# Side-chain replacements in a minibinder against a Bacteroidota HTH cro/C1-type protein

This site poses the problem of covering a largely nonpolar surface with charged groups scattered around it. The target, an HTH cro/C1-type domain-containing protein from Bacteroidota, presents helical leucines and alanines beside a loop, with lysines and aspartates close by. A binder must fit the hydrocarbon without burying polar groups that have no partner.

The target sequence, which may represent one domain of the protein, is: MSFGNKIRQARHDKNIKQQNLAKHLNITQGTLSKIENDNLCISADDLLKVAAYTKTPVLKLLPDNVQTELQNDYANIISTHDQKDQAFHKRIIELEDLVTDLKSRKQELQDKIKRRDLKIEELKMKYAQVNNY

The starting design, an 89-residue minibinder, is: SSSSSNMSPEEVREALEELREELDEILDEYRRKKRRAGGDEEERERLREEAFIEILEKGIEFLKKYPGNPELTIGAFRLLIKAEIALEQ

Co-folded model of the target and the binder:
């Protein structure tokens, strides 16, 4: 388990010389060497400065067992939230489709009623004409 | 000569809530800019990198403002990691 190995790897992945990272952190190269060899603790804000300088997520600079613990916690929360959101969106879309279908069917039935009402009125007028003579 | 190491539990919660709100604002702005970028993959990557740096800069500012407080340090790291994960969404 090693903070130092994670810092060294992040620096190596970006082809950053140890002296350049040390300069960025405003510490000596010897001090950074001790940090990378786990012979000295890095401060919390310096760890964030390493993350920024190497463009490495903070999670990846933590020891493997800490990474796994934190990643599982947040991945479970995010996955559960995404699953609920997807289920709600699907249900909303299904309901909106149903409402649209029902509105179309309602309009079709209203049109049928209107046509039948007009036909009934037409027949009433014909019947009234016959009787008024 | 700050006395941040002697903060009450309520003061700790309030400080962390302020950080959370600042990170949420960065994420909201990122999401808005990402939507505007559409499928421009180069712009989307630039925006992600920009938000990543802004998130870390807020964390660094927070830790400098509240030195020597383990609860604030741990809380800040949890918030930063959550924001980094959200940035990948």
């Amino acid at each position: 388990m090693s903070f130092g190995n994670k810092i060294r790897q992040a620096r190596h992945d970006k082809n950053i010389k140890q002296q350049n990272l040390a300069k960025h952190l405003n510490i000596t190269q010897g001090t950074l060497s001790k940090i990378e060899n786990d012979n000295l603790c890095i401060s919390a804000d310096d760890l964030l400065k390493v993350a920024a300088y190497t463009k490495t997520p903070v999670l990846k600079l933590l020891p493997d067992n800490v990474q796994t613990e934190l990643q599982n916690d947040y991945a479970n929360i995010i996955s559960t939230h995404d699953q609920k959101d997807q289920a709600f969106h699907k249900r909303i879309i299904e309901l909106e489709d149903l409402v649209t279908d029902l509105k179309s069917r309602k309009q079709e039935l209203q049109d049928k009623i209107k046509r039948r009402d007009l036909k009934i009125e037409e027949l009433k007028m014909k019947y009234a004409q016959v009787n008024n003579y | 000569s700050s006395s941040s190491s002697n903060m009450s539990p309520e003061e700790v919660r309030e400080a962390l809530e302020e950080l959370r709100e600042e990170l949420d604002e960065i994420l909201d702005e990122y999401r808005r800019k990402k939507r505007r970028a559409g499928g421009d993959e180069e712009e989307r990557e630039r925006l992600r990198e920009e938000a990543f740096i802004e998130i870390l800069e807020k964390g660094i500012e927070f830790l400098k403002k509240y030195p020597g407080n383990p609860e604030l340090t741990i809380g800040a790291f949890r918030l930063l990691i959550k924001a980094e994960i959200a940035l990948e969404q």

All structures and outcomes here come from computation, and no affinity has been measured. Each design is compared with the parent, meaning the best design so far, and all replacements are in the binder.

At the start, binder helix 2 runs past target K55, A52, A51, L48 and A44. Binder helix 3 meets the same leucine and alanine surface and extends over target P57, V58, L59 and Y74.

## Helix 2 along the target's loop and alanines

F52L is predicted to strengthen binding. The original phenylalanine lies against target A51, K55, T56 and P57, and the leucine keeps the loop contacts while giving up A51. Nearby, binder I53 moves from target A52 to K55, and binder E49 loses its salt bridge to K55. Binder K64 no longer sits close to the like charge of target K49. On helix 3, I81 reaches target L70, and E84 gains a hydrogen bond to the backbone of target L59. The benefit may come from this wider resettling, since the contacts of the leucine alone do not explain it. This design becomes the parent.

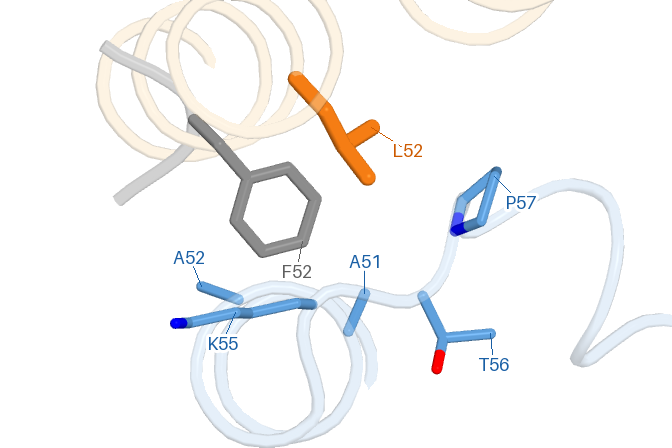
F52L beside target A51, A52, K55, T56 and P57, with the old side chain in gray, the new one in orange and target residues in blue. Each close-up shows one of several predicted models, with close polar atoms joined by dashes; the discussion ignores those that don't recur across predictions.

L56P+A86L is predicted to stabilize the complex further. The proline retains the leucine's contacts with target A51 and A52 and adds L48, while binder position 86 exchanges target I78 for H81. Binder E49 recovers its salt bridge, and binder L52, L63 and I85 lose contact with target T56, L48 and L59, respectively. Proline usually strains a helix because it lacks an amide hydrogen, but its compact ring may suit a close approach to the target's alanines. This comparison cannot divide the credit between the replacements, and both are carried forward.

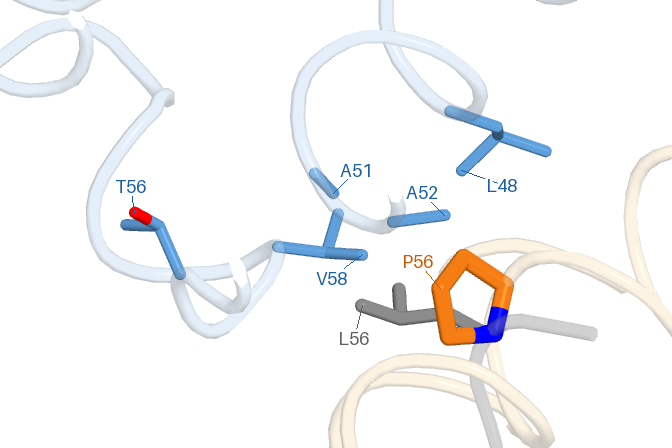
L56P with target L48, A51, A52, T56 and V58.

## Helix 3 over the nonpolar surface

With I81V, predicted binding is stronger. In the parent, the isoleucine rests on target V58 and L59. Valine, shorter by a methylene, keeps L59 and touches L70 in place of V58, and binder R78 also comes against target L70. Trimming the side chain while keeping it branched and nonpolar plausibly lets helix 3 settle toward that leucine. The valine is retained in the new parent.

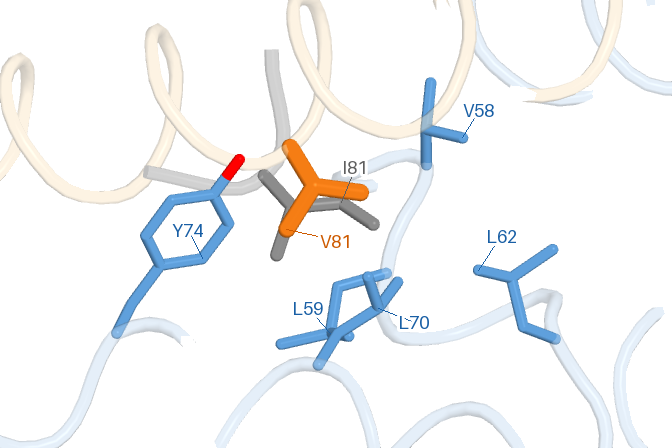
I81V among target V58, L59, L62, L70 and Y74.

I60L+F77R leaves predicted binding about the same. Binder position 60 stays on target K49 but trades L48 for D45. The phenylalanine at 77 covers target A44, L47, L48 and V58, whereas the arginine lies against L62. Binder L63, V81 and K82 pick up target L48, Y74 and I77, respectively. These contacts, together with the hydrocarbon stem of the arginine, may offset the loss of the ring. Neither replacement is kept.

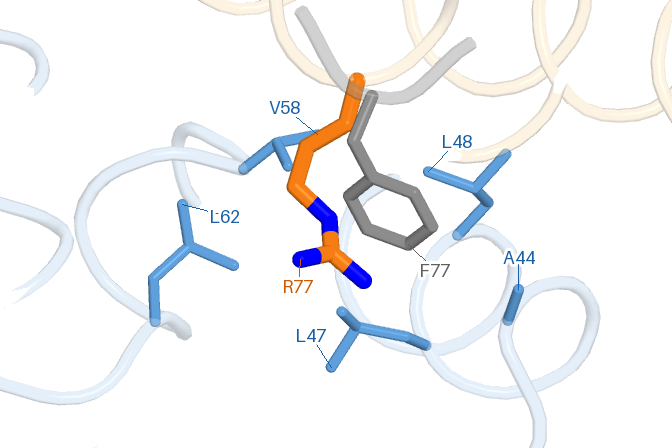
F77R with target A44, L47, L48, V58 and L62.

## The loop around target P57 and the charged rim

L52F+E84Y is predicted to weaken binding greatly. No reliable bound arrangement emerges, so the new side chains cannot be assigned contacts. In the parent, binder E84 lies against target P57 and V58 and hydrogen-bonds to the backbone of V58 and L59. A carboxylate is well suited to exposed backbone amides, and a bulky phenol could hardly reproduce that geometry. Phenylalanine at 52 is compatible with a modelled complex in the starting design, which puts more suspicion on the tyrosine without isolating its effect. The parent stands.

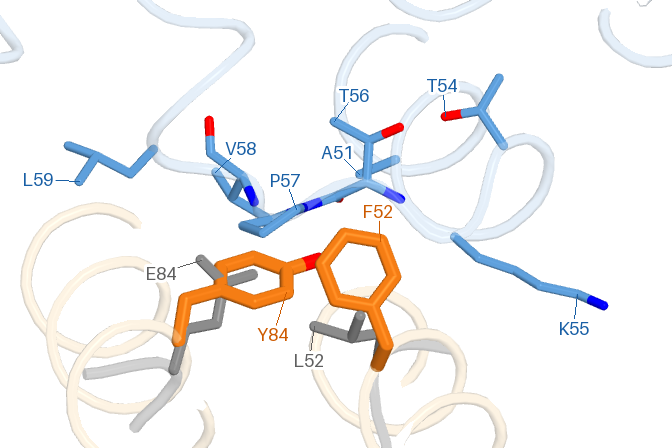
L52F+E84Y laid onto the parent's pose, near target A51, T54, K55, T56, P57, V58 and L59.

Predicted binding is weaker for E49K+R78H, which is also set aside. The lysine at binder position 49 still touches target K55, but puts a like charge where there was a salt bridge. The histidine at 78 keeps the arginine's contact with target L70 and the backbone hydrogen bond to Y74. It adds a hydrogen bond to Y74 but loses the salt bridge to target D73, and binder I53 leaves target A52. Poorer charge matching across the rim is a reasonable interpretation, although either replacement could dominate.

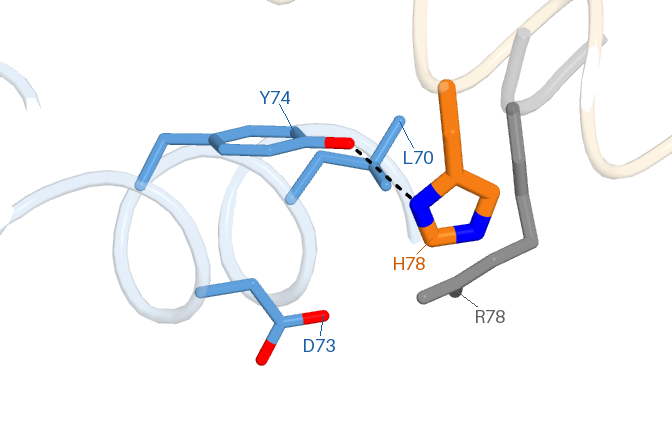
R78H beside target L70, D73 and Y74.

## The patch between target A44 and L62

F77I makes no appreciable difference to predicted binding, and the parent is unchanged. The isoleucine gives up the ring's contacts with target A44, L47, L48 and V58 and rests on L62, while binder V81 gains target V58. An aromatic ring therefore seems dispensable here if another sizeable side chain covers part of the patch.

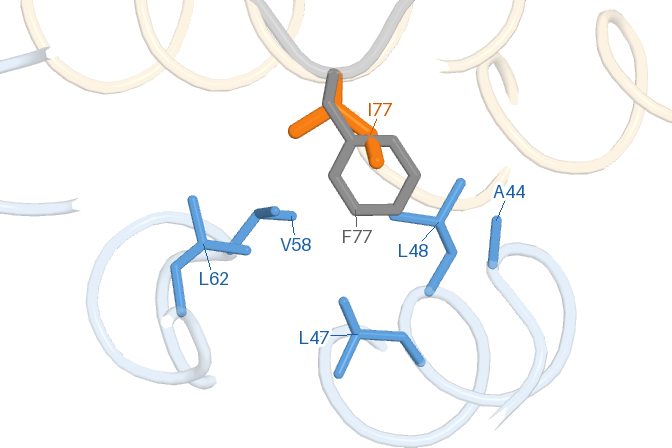
F77I with target A44, L47, L48, V58 and L62.

F77S is predicted to destabilize the complex severely and is not kept. The serine loses the phenylalanine's packing and finds no lasting contact of its own. Isoleucine and arginine can both reach target L62, whereas this short, polar side chain probably leaves a gap over the nonpolar surface. Position 77 appears to need hydrocarbon bulk more than any particular shape.

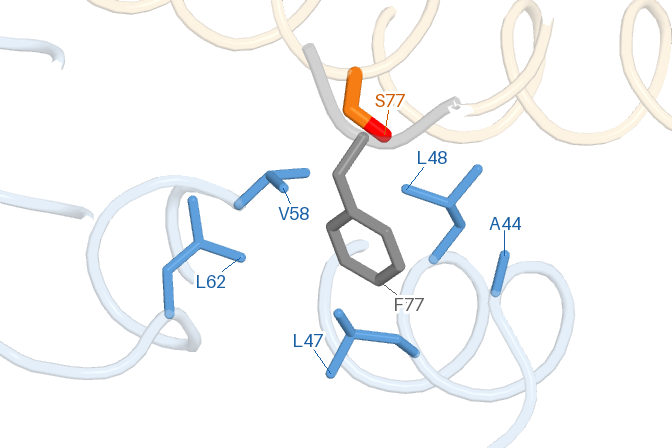
F77S against the patch formed by target A44, L47, L48, V58 and L62.

## The face of helix 2 and its partners on helix 3

For L52Y, predicted binding is essentially unchanged, so leucine stays. The tyrosine touches target K55 and P57 just as the leucine does. Elsewhere, binder K82 gains target I77 and binder I53 loses target A52. The position evidently has room for a ring, so size alone cannot explain the earlier advantage of leucine over phenylalanine. The contacts do not show why the two aromatic residues fare differently.

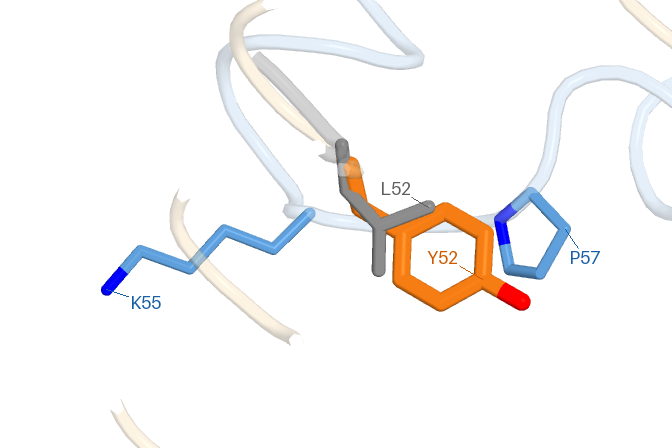
L52Y next to target K55 and P57.

The reversion P56L is predicted to weaken binding. The leucine still covers target A51 and A52, but contacts V58 in place of L48. Binder E49 loses both its packing and its salt bridge with target K55, and binder I53 leaves target A52. New contacts from binder L52, L63 and V81 to target T56, L48 and Y74 apparently do not compensate. Because L86 is still present, this design isolates a contribution from the proline, which may let helix 2 seat more closely on the alanines. The parent keeps P56.

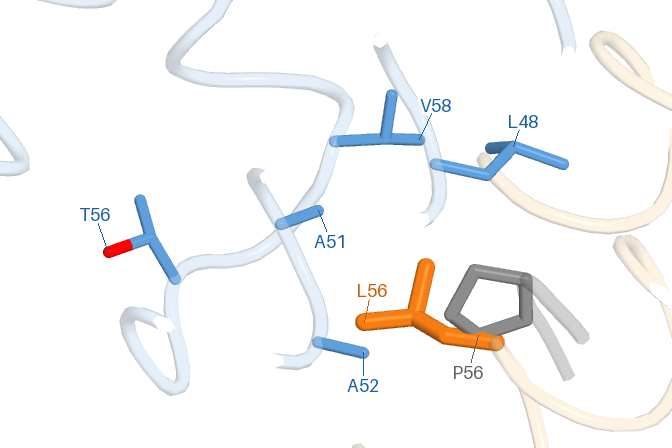
P56L with target L48, A51, A52, T56 and V58.

E49D+F77I has little effect on predicted binding and is not adopted. The shorter aspartate touches target K55 without forming a salt bridge, and the isoleucine only grazes target A44, V58 and L62. Binder V81 and K82 gain target Y74 and I77, while binder L63 loses target D45. Since F77I alone is also neutral, the salt bridge from position 49 seems to contribute little.

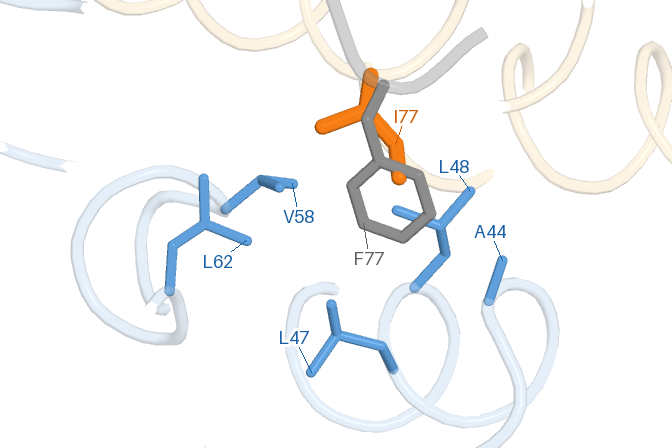
F77I, from E49D+F77I, near target A44, L47, L48, V58 and L62.

## Polar contacts from helix 3

E57D+E84Q is predicted to destabilize the complex, and the parent remains. Binder position 57 makes only marginal contact with target A52 as either acid. The glutamine at 84 preserves packing on target P57 and V58 and the hydrogen bond to the V58 backbone, but loses the one to L59. A neutral amide is a poorer match than a carboxylate for neighboring backbone NH groups, which makes this the likelier cause. An effect of E57D, perhaps through the lower helix propensity of aspartate, is not excluded.

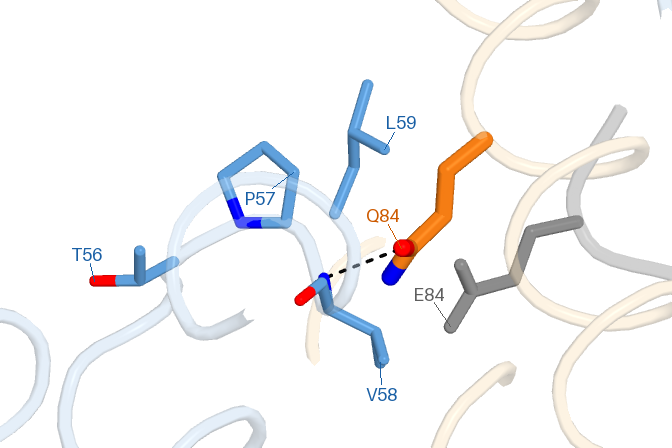
E84Q beside target T56, P57, V58 and L59.

F77Y+R78W gives weaker predicted binding and is discarded. The tyrosine keeps the phenylalanine's contacts, adds target L62 and hydrogen-bonds to the backbone of target A44. The tryptophan lies on target Y74 but loses the arginine's L70 contact, D73 salt bridge and backbone hydrogen bond to Y74. The visible losses are at position 78, though placing a hydroxyl in the nonpolar patch may carry its own cost. Added contacts at one position do not guarantee a better modelled interface.

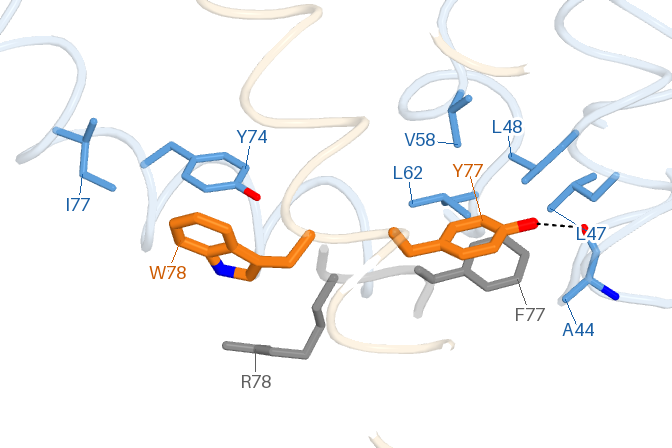
F77Y+R78W with target A44, L47, L48, V58, L62, Y74 and I77.

R78K neither strengthens nor weakens predicted binding appreciably, and arginine is retained. The lysine keeps the backbone hydrogen bond to target Y74 but neither touches L70 nor pairs with D73. Binder V81 and K82 gain target Y74 and I77. The D73 salt bridge thus appears expendable. A flexible, positive side chain may suit this position better than a ring, but histidine and tryptophan each appear only alongside another replacement.

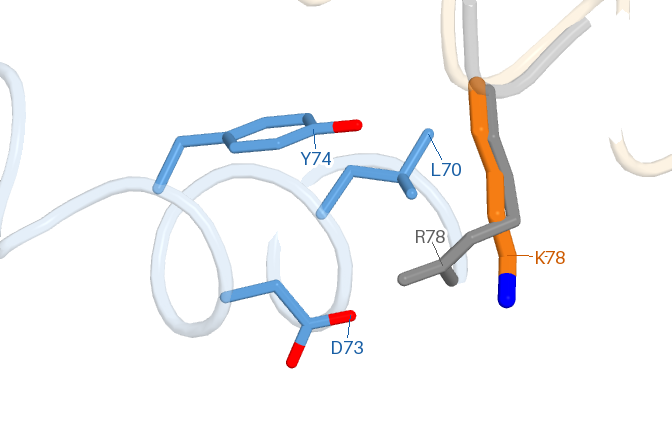
R78K near target L70, D73 and Y74.

## The target's alanines, its loop and the binder's periphery

V12I+P56R is predicted to weaken binding sharply and is not carried forward. The complex has no dependable pose from which to read new contacts. In the parent, V12 lies on binder helix 1 with no persistent target contact, whereas P56 fits against target L48, A51 and A52. A long, charged arginine would be hard to accommodate there, consistent with the preference for proline over leucine. V12I could nonetheless alter the binder's own packing.

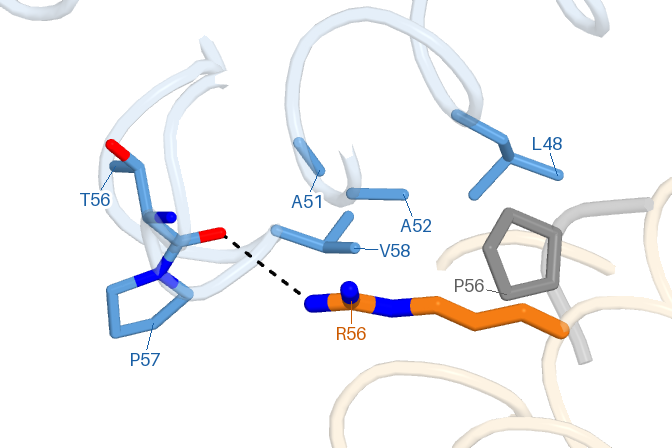
P56R with target L48, A51, A52, T56, P57 and V58.

Predicted binding is far weaker with I53F+E84A, so the parent again stands. The modelled arrangement is too uncertain to interpret. Alanine cannot make the hydrogen bonds that E84 forms with the target backbone, and phenylalanine may crowd the space that I53 occupies against target A52 and K55. Every design that replaces E84 fares worse, although each also carries a second replacement.

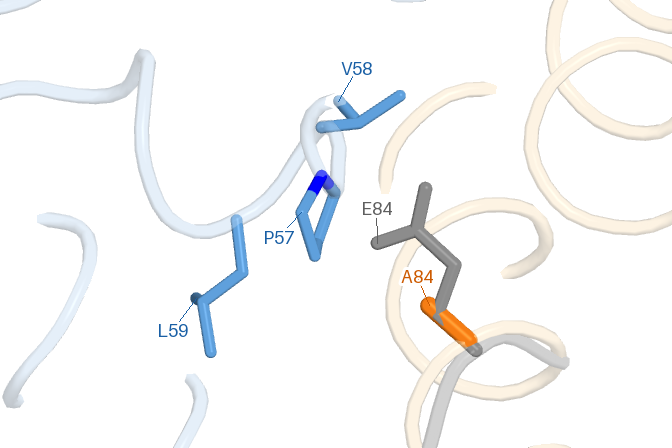
E84A laid onto the parent's pose, beside target P57, V58 and L59.

E71M leaves the predicted stability of the complex about where it was, and it is not kept. Neither the glutamate nor the methionine at this helix 3 position makes sustained contact with the target. Exchanging charge for hydrocarbon away from the interface would be expected to matter little.

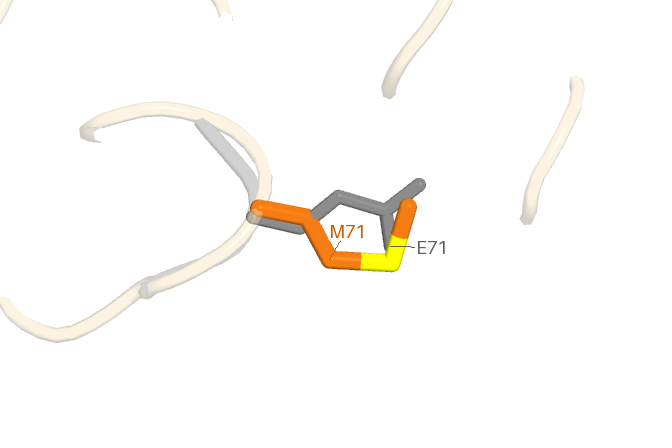
E71M, with the parent binder laid onto the new pose and no target residue close enough to be drawn.

## The resulting interface

The best design overall carries F52L+L56P+I81V+A86L. Its predicted binding is far stronger than that of the starting design, and its interface is modelled with confidence.

Its sequence is: SSSSSNMSPEEVREALEELREELDEILDEYRRKKRRAGGDEEERERLREEALIEIPEKGIEFLKKYPGNPELTIGAFRLLVKAEILLEQ

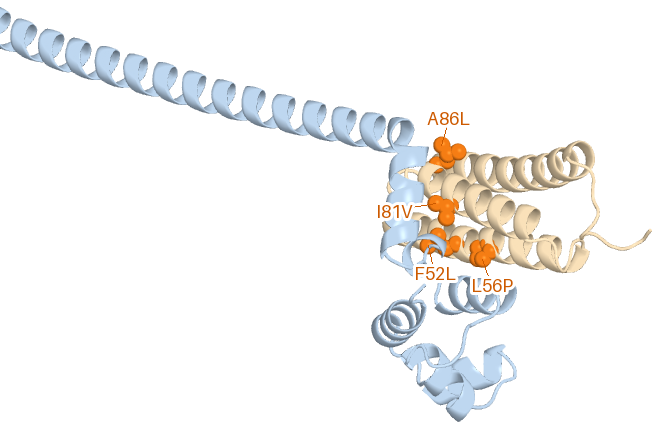
The final complex, with the target in pale blue, the binder in pale orange and the side chains that differ from the start as orange spheres.

The predictions favor a close nonpolar fit on target A44, L47, L48, A51, A52 and V58. Binder P56 and F77 carry this surface, supported by I53, I60, L63 and L80. Position 56 does best with the compact proline, while position 77 needs hydrocarbon bulk but need not be aromatic. Valine is preferred to isoleucine at 81, over target L59 and L70, and leucine or tyrosine serves at 52, against target K55 and P57. The separate contribution of L86 is unresolved.

Among polar groups, the predictions favor keeping glutamate at binder position 84, facing the backbone of target V58 and L59, and arginine or lysine at 78. The salt bridges to target K55 and D73 each appear optional. The clearest things to avoid are a small polar residue at 77 and leucine in place of proline at 56. On the less certain evidence of paired replacements, the predictions also disfavor losing the carboxylate at 84, arginine at 56, phenylalanine at 53, a positive charge at 49 and a ring at 78.